Q: The target is immunity protein 35 of a polymorphic toxin system from Nocardia, or possibly one domain of it, and the binder is a nanobody.

Target: MSESESTEHSGGDLRLARVYDARDRRGLPIIDRPPVDPQLHEALLTYLEAAPVVLAARSLDIDEFAPDDRDVPMNYRTDGTWIWSGSVPHYLRKHGLPPEPGLVDHIRARDFQLPEVDEHTKDRAVSVITGP

Starting nanobody: QVQLQESGGGLVQAGGSLRLSCKASGITLSSYITTWYRQAPGKERELVALILFDGTTYTVDSVKGRFTISRDNVQNTVYLEMNNLKPEDTAVYYCNALDLRTRVSYWGQGTQVTVSS

In silico complex, binder last:
């Protein structure tokens, strides 16, 4: 059986991508993921940065991998299946840090083609970002 | 202890206006995401509008242009201005304050809004 059999509503199970895998004893983020294939790097960034923004602050956040920098976008985007923080493409571009592997696999399975996302799905994404 | 107290609900005719207030004690709302939810009888609770810690706002499409969320940091109060009210806006409105980093949140008890046709 596959995930496709459980999805009667196309936007029912929006997934929020993890920015980090864990934190160490000092609270510093850990990313232990396969590196992004260099041939996919620009296509992945293009996808991650072109998806519609569903929630955005005007403020920028501290870069946890370069803490003197306050340049991390405080926004969220969705493609109707996944939700990710603006830190995800930012860290990929600036530090080469890979996104969550499930998100990368999803984008590859879509052949890097962004779907249209309706307003109801965008509202649901905000509910996932801010919900319990 | 943390408390959120909603007020400003009531009975209003369609096309009317109401202003809901959510006054907080025990926390400073400018450090939280404050969200108005509503729940009509027999329906699930739904997000209506929110205001981020830096004052940025979001309003769902169904009430965009009619509802406005704002915050008064001095009074530690978040408001929902509701204009051009419709019977489908009838619900109990709840205030929620969320610390996005810790995921700890607090709920008010709700205030009833009833819009008659």
């Amino acid at each position: 059986m596959s995930e496709s059999e459980s999805t009667e509503h196309s936007g029912g199970d929006l997934r929020l991508a993890r920015v980090y895998d864990a934190r160490d004893r000092r609270g510093l983020p850990i990313i232990d993921r396969p590196p992004v294939d260099p041939q996919l790097h620009e296509a992945l960034l293009t996808y991650l940065e072109a998806a519609p923004v569903v929630l955005a602050a005007r403020s920028l956040d501290i870069d946890e991998f370069a803490p003197d920098d306050r340049d991390v976008p405080m926004n969220y985007r969705t493609d109707g299946t996944w939700i990710w923080s603006g830190s995800v493409p930012h860290y990929l571009r600036k530090h080469g840090l890979p996104p969550e592997p499930g998100l990368v696999d999803h984008i590859r399975a879509r052949d890097f083609q962004l779907p249209e996302v309706d307003e109801h799905t965008k509202d649901r994404a905000v509910s996932v970002i801010t919900g319990p | 202890q943390v408390q959120l107290q909603e007020s400003g609900g009531g009975l209003v005719q369609a096309g009317g206006s109401l202003r809901l207030s959510c006054k907080a004690s025990g926390i400073t709302l400018s450090s939280y995401i404050t969200t108005w939810y509503r729940q009509a009888p027999g329906k699930e609770r739904e997000l209506v509008a929110l205001i981020l810690f830096d004052g940025t706002t979001y309003t769902v499409d169904s009430v965009k242009g009619r509802f406005t969320i704002s915050r008064d940091n001095v009074q530690n109060t978040v408001y929902l201005e509701m204009n051009n009210l419709k019977p489908e806006d009838t619900a109990v409105y709840y205030c929620n304050a969320l610390d996005l980093r810790t995921r700890v949140s607090y709920w008010g008890q709700g205030t009833q809004v009833t819009v008659s046709s």

Where do they meet?

A: The site includes a target strand and loop running from V54 to S59, the nearby M74, and a helix spanning E119 to T130. The nanobody reaches it with CDR2, CDR3 and some framework residues. Numbering runs sequentially along each chain, without an antibody scheme. All structures and binding outcomes here are computer predictions, not measurements.

Q: After D54->E in CDR2, does the nanobody bind more or less avidly?

A: Apparently neither; predicted binding looks unchanged. Like aspartate, glutamate rests against target A57 and hydrogen-bonds to the backbone of target R58, so the longer acid seems to do the same job. The starting sequence remains the working design.

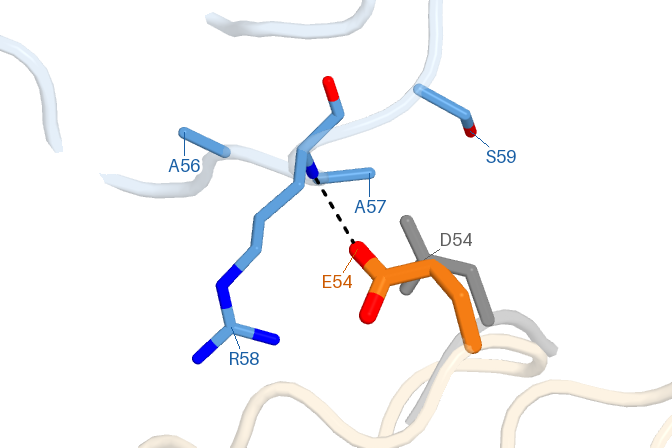
D54->E beside target A56, A57, R58 and S59, with the old side chain gray, the new one orange and target residues blue. Only one of the repeated predictions is pictured each time, with dashes for its possible hydrogen bonds; the discussion ignores those that don't recur across predictions.

Q: Is R103->M, in CDR3, affinity-enhancing, affinity-reducing or affinity-neutral?

A: Affinity-reducing, by prediction. Arginine hydrogen-bonds to the backbone of target I129, whereas methionine has no side-chain donor and only grazes that residue. Binder framework residues V60 and D61 also lose contacts with target D123.

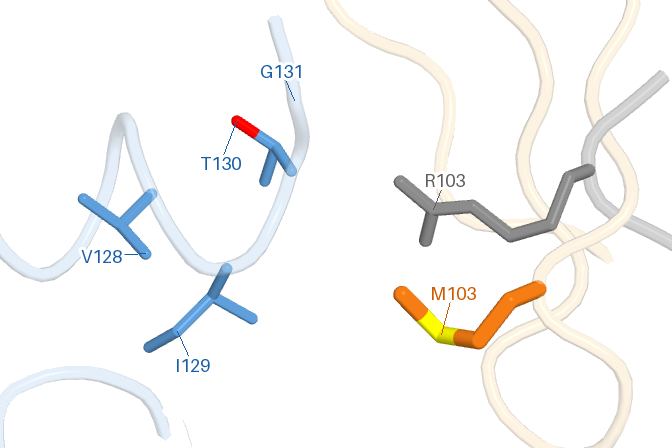
R103->M with target V128, I129, T130 and G131.

Q: Does the R103->L variant enhance binding?

A: No, it is predicted to reduce binding. Leucine makes no lasting contact in place of the bond to target I129, and the backbone of binder D61 again loses its bond to target D123. Hydrophobic bulk seems a poor substitute for arginine's polar tip.

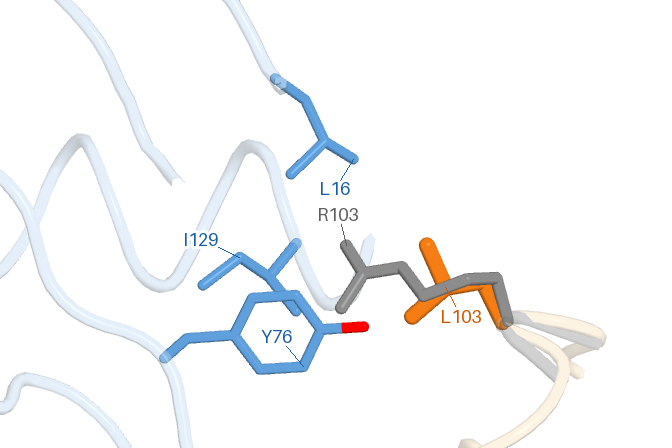
R103->L with target L16, Y76 and I129, the old binder laid onto the new pose.

Q: Is binding more or less avid after Y58->D in CDR2?

A: Less avid, the prediction suggests. Tyrosine hydrogen-bonds to D123 and leans on V126 in the target helix. Aspartate keeps neither contact, probably because it is too short, and binder D61's backbone bond to target D123 goes too.

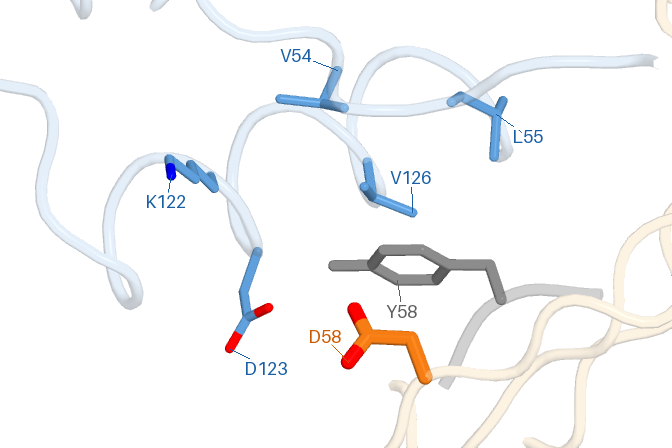
Y58->D with target V54, L55, K122, D123 and V126.

Q: How would you categorise L52->F in CDR2?

A: As affinity-neutral in the model. Leucine lies against target A57, and phenylalanine spreads across target L55 and A56 as well. There appears to be room for a larger hydrophobic group, but the wider contact brings no clear gain, so L52 stays.

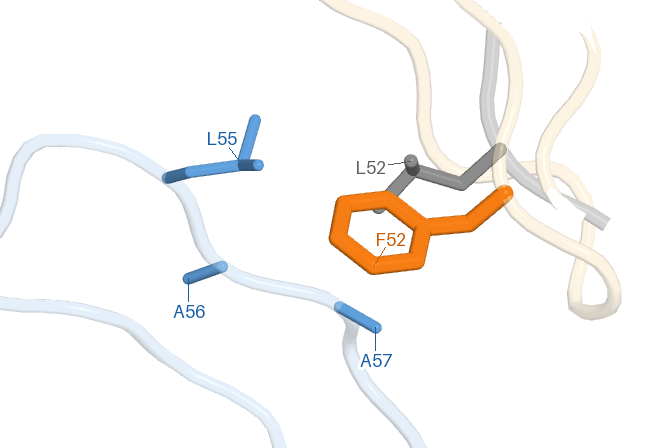
L52->F with target L55, A56 and A57.

Q: Does D54->A improve binding?

A: No, it greatly reduces predicted binding. Alanine removes the carboxylate that sits by target A57 and bonds to the R58 backbone. The variant cannot be placed reliably on the target, which suggests that this acid helps anchor the loop.

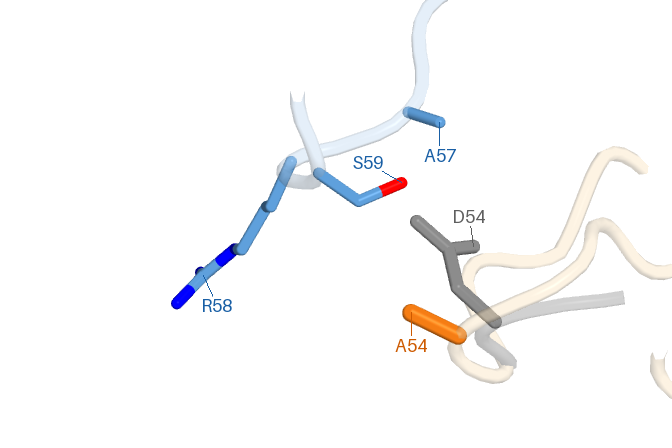
D54->A with target A57, R58 and S59.

Q: With F53->D in CDR2, does the nanobody hold on more or less tightly?

A: Neither, it seems; computed binding is about the same. The ring's contact with target M74 gives way to a faint touch on target S59, and binder D61 loses its backbone bond to target D123. The contacts do not explain why this costs so little. The working design keeps F53.

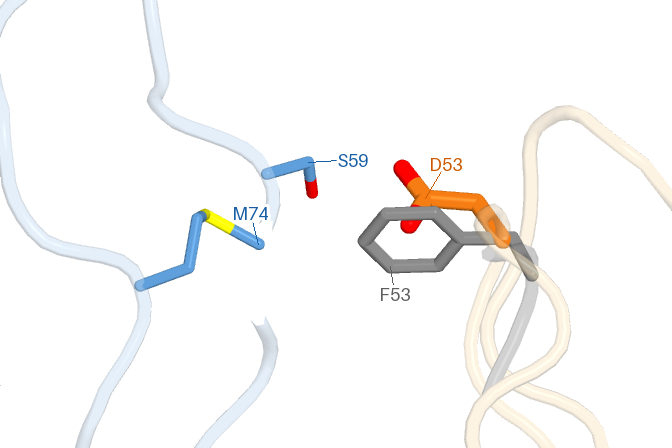
F53->D with target S59 and M74.

Q: Which category does D54->H fall into?

A: Strongly affinity-reducing, as predicted. No dependable binding arrangement emerges to replace aspartate's contacts with target A57 and R58. Histidine can form hydrogen bonds, but its bulky ring, lacking negative charge, apparently cannot stand in for the acid.

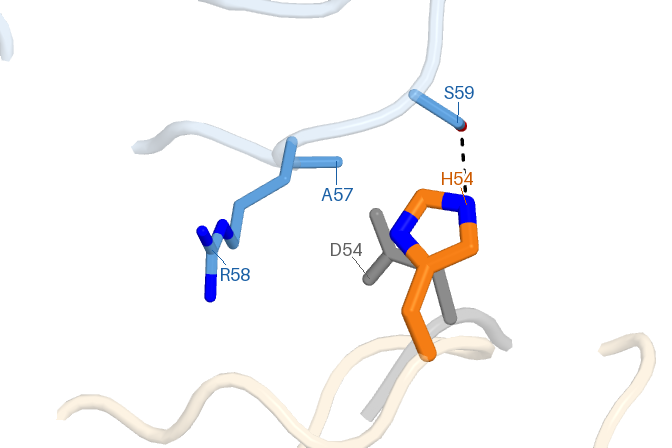
D54->H with target A57, R58 and S59.

Q: Does the D54->S variant strengthen binding?

A: No, modelled binding falls sharply, and the nanobody's position becomes uncertain. Serine is small and polar, but a neutral hydroxyl may be a weaker partner than a carboxylate for the backbone of target R58.

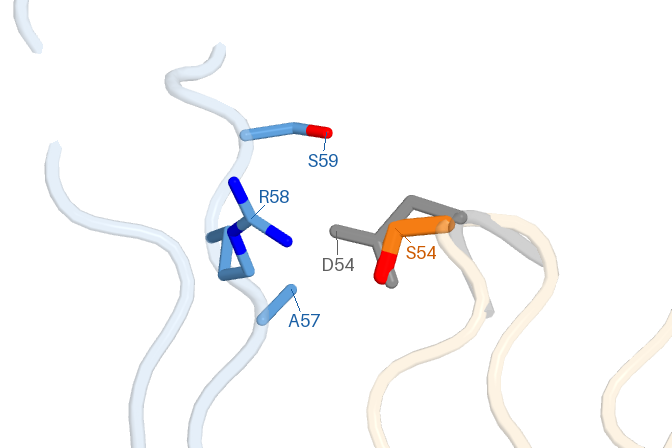
D54->S with target A57, R58 and S59, the variant laid onto the earlier design's pose.

Q: After L52->R, is binding more or less avid?

A: Far less avid, by prediction, with no trustworthy bound structure. Leucine and phenylalanine both fit against target A57, so the likely difficulty is putting a charged group on a nonpolar patch.

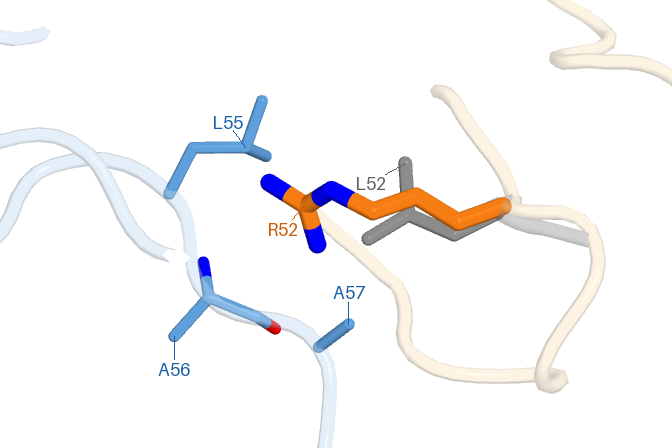
L52->R with target L55, A56 and A57, the variant laid onto the earlier design's pose.

Q: How does Y58->S classify?

A: Affinity-reducing, in the model. Serine keeps a hydroxyl but holds neither the bond to target D123 nor the contact with target V126. Together with the aspartate result, this suggests that tyrosine's ring supplies both reach and packing surface.

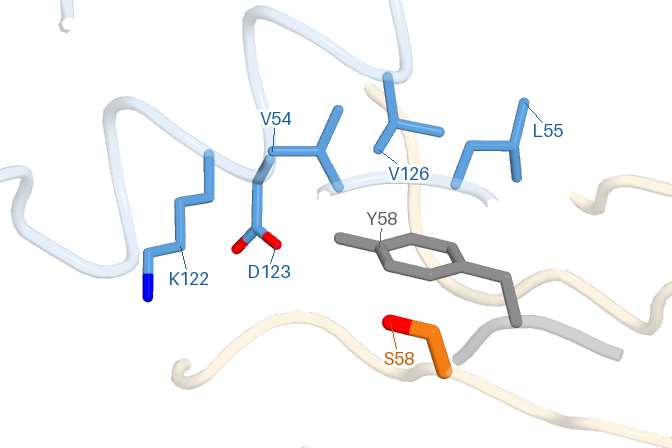
Y58->S with target V54, L55, K122, D123 and V126.

Q: Does T56->W, in CDR2, enhance binding?

A: Yes, it is predicted to. Threonine only brushes target A56, A57 and R58, while tryptophan settles against target L55 and A56. Its broad ring probably covers nonpolar strand surface that threonine cannot reach. This mutation enters the working design.

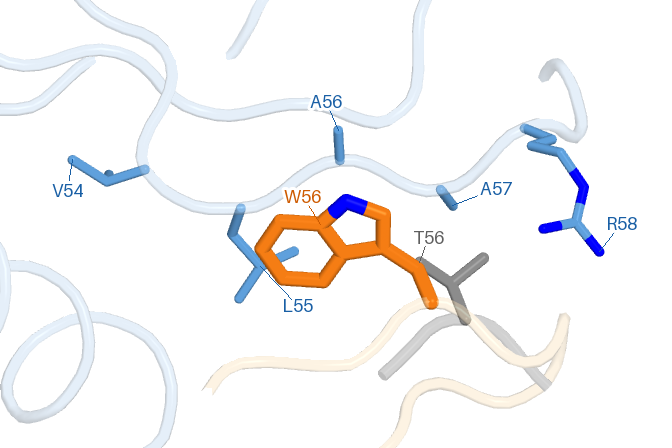
T56->W with target V54, L55, A56, A57 and R58.

Q: On that background, does L100->R in CDR3 make binding more or less avid?

A: More avid, the prediction suggests. Leucine hardly meets target Y76 and I129. Arginine forms a salt bridge with the target's D61 and lies against its M74, plausibly suiting a spot where an acid adjoins a hydrophobic side chain. Binder W56 also gains a hydrogen bond to the backbone of target A56. R100 is carried forward.

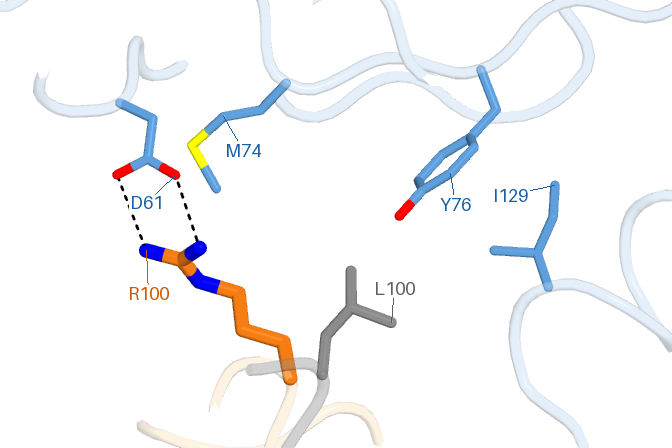
L100->R with target D61, M74, Y76 and I129.

Q: Is L50->T, in CDR2, enhancing, reducing or neutral?

A: Strongly reducing for computed affinity. Binder L50, initially against target L55, now rests on target T130, and threonine keeps that contact. Binder Y37 gains hydrogen bonds to target T130 and G131, and binder R101 a salt bridge to target E64, while binder D61 comes off target E119. These changes do not readily explain so large a drop.

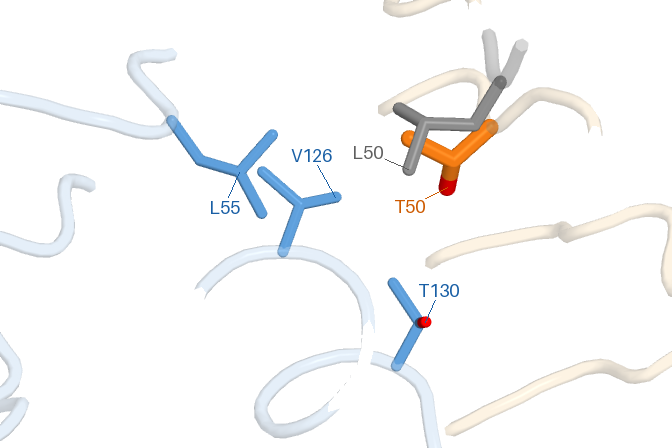
L50->T with target L55, V126 and T130.

Q: Does the D54->T variant improve binding?

A: No, it is expected to bind far more weakly. In the working design, aspartate touches target A57 and bonds to the backbone of target R58 and S59. With threonine, no convincing complex emerges, again pointing to a need for the carboxylate.

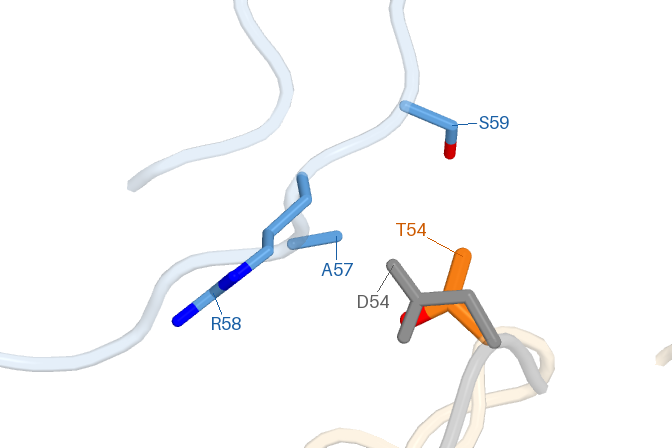
D54->T with target A57, R58 and S59.

Q: Does the nanobody bind more or less avidly after L50->P?

A: Much less avidly, as modelled. Proline still meets target T130, and binder R103 gains a bond to the backbone of target V128, but binder D61 loses its contacts with target E119 and D123. Both replacements of L50 disturb binder D61, so leucine may help set how the nanobody sits on the helix.

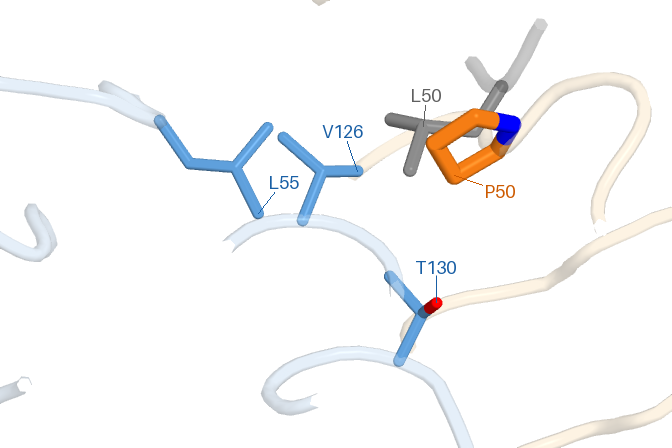
L50->P with target L55, V126 and T130.

Q: What category fits R103->W?

A: Affinity-reducing, by prediction. Arginine now bonds to the backbone of target I129 and G131, whereas tryptophan merely skims I129. A new bond from the backbone of binder D54 to target R58 apparently does not compensate. Like methionine and leucine, the ring fails to reproduce arginine's hydrogen bonding.

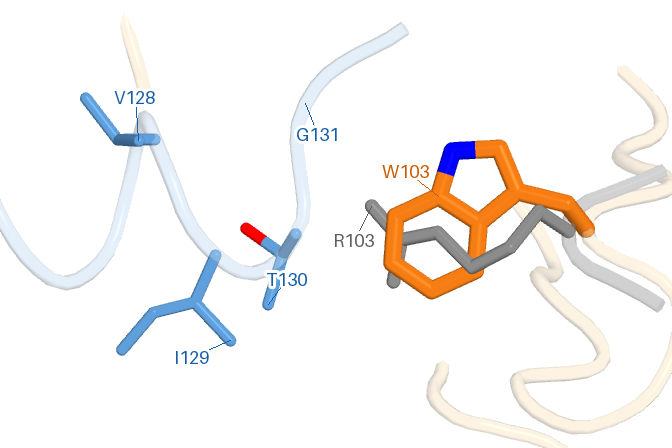
R103->W with target V128, I129, T130 and G131.

Q: Does F53->W enhance binding?

A: Yes, it enhances predicted binding. Tryptophan keeps the contacts that phenylalanine makes with target A57 and M74 in the working design, and adds a hydrogen bond to target S59. Since losing the ring in the aspartate step changes little, the gain may come from combining packing with the indole's hydrogen-bond donor. W53 is kept.

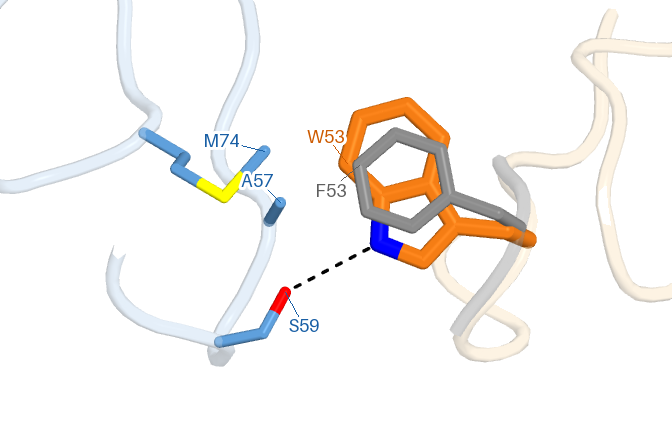
F53->W with target A57, S59 and M74.

Q: Which design comes out best overall?

A: The one carrying T56->W, L100->R and F53->W, each added in its own step. It is predicted to bind far better than the starting nanobody, and its interface is modelled with confidence.

Final nanobody: QVQLQESGGGLVQAGGSLRLSCKASGITLSSYITTWYRQAPGKERELVALILWDGWTYTVDSVKGRFTISRDNVQNTVYLEMNNLKPEDTAVYYCNALDRRTRVSYWGQGTQVTVSS

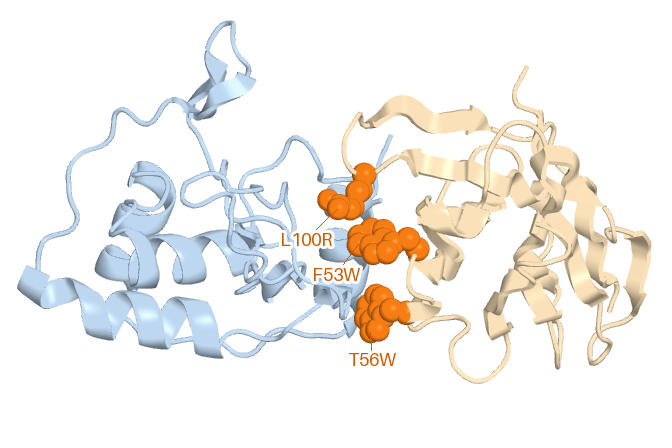
The whole final complex, with the target pale blue, the binder pale orange and the side chains that differ from the start as orange spheres.

Q: What does this target want from a binder?

A: Along the target's strand and loop, the predictions favor an acid at binder position 54, facing the backbone of target R58, and a hydrophobic side chain at 52. They favor tryptophan at 56, to cover target L55 and A56, and at 53, to combine packing with a bond to target S59. Arginine at 100 supplies a partner for the target's D61.

Along the helix, they favor leucine at binder position 50, tyrosine at 58 to reach target D123 and V126, and arginine at 103 to bond to the backbone at the helix's end.

They weigh most heavily against removing the acid at 54, putting arginine at 52, or placing threonine or proline at 50. Short side chains at 58 and hydrophobic ones at 103 carry a smaller but clear predicted cost.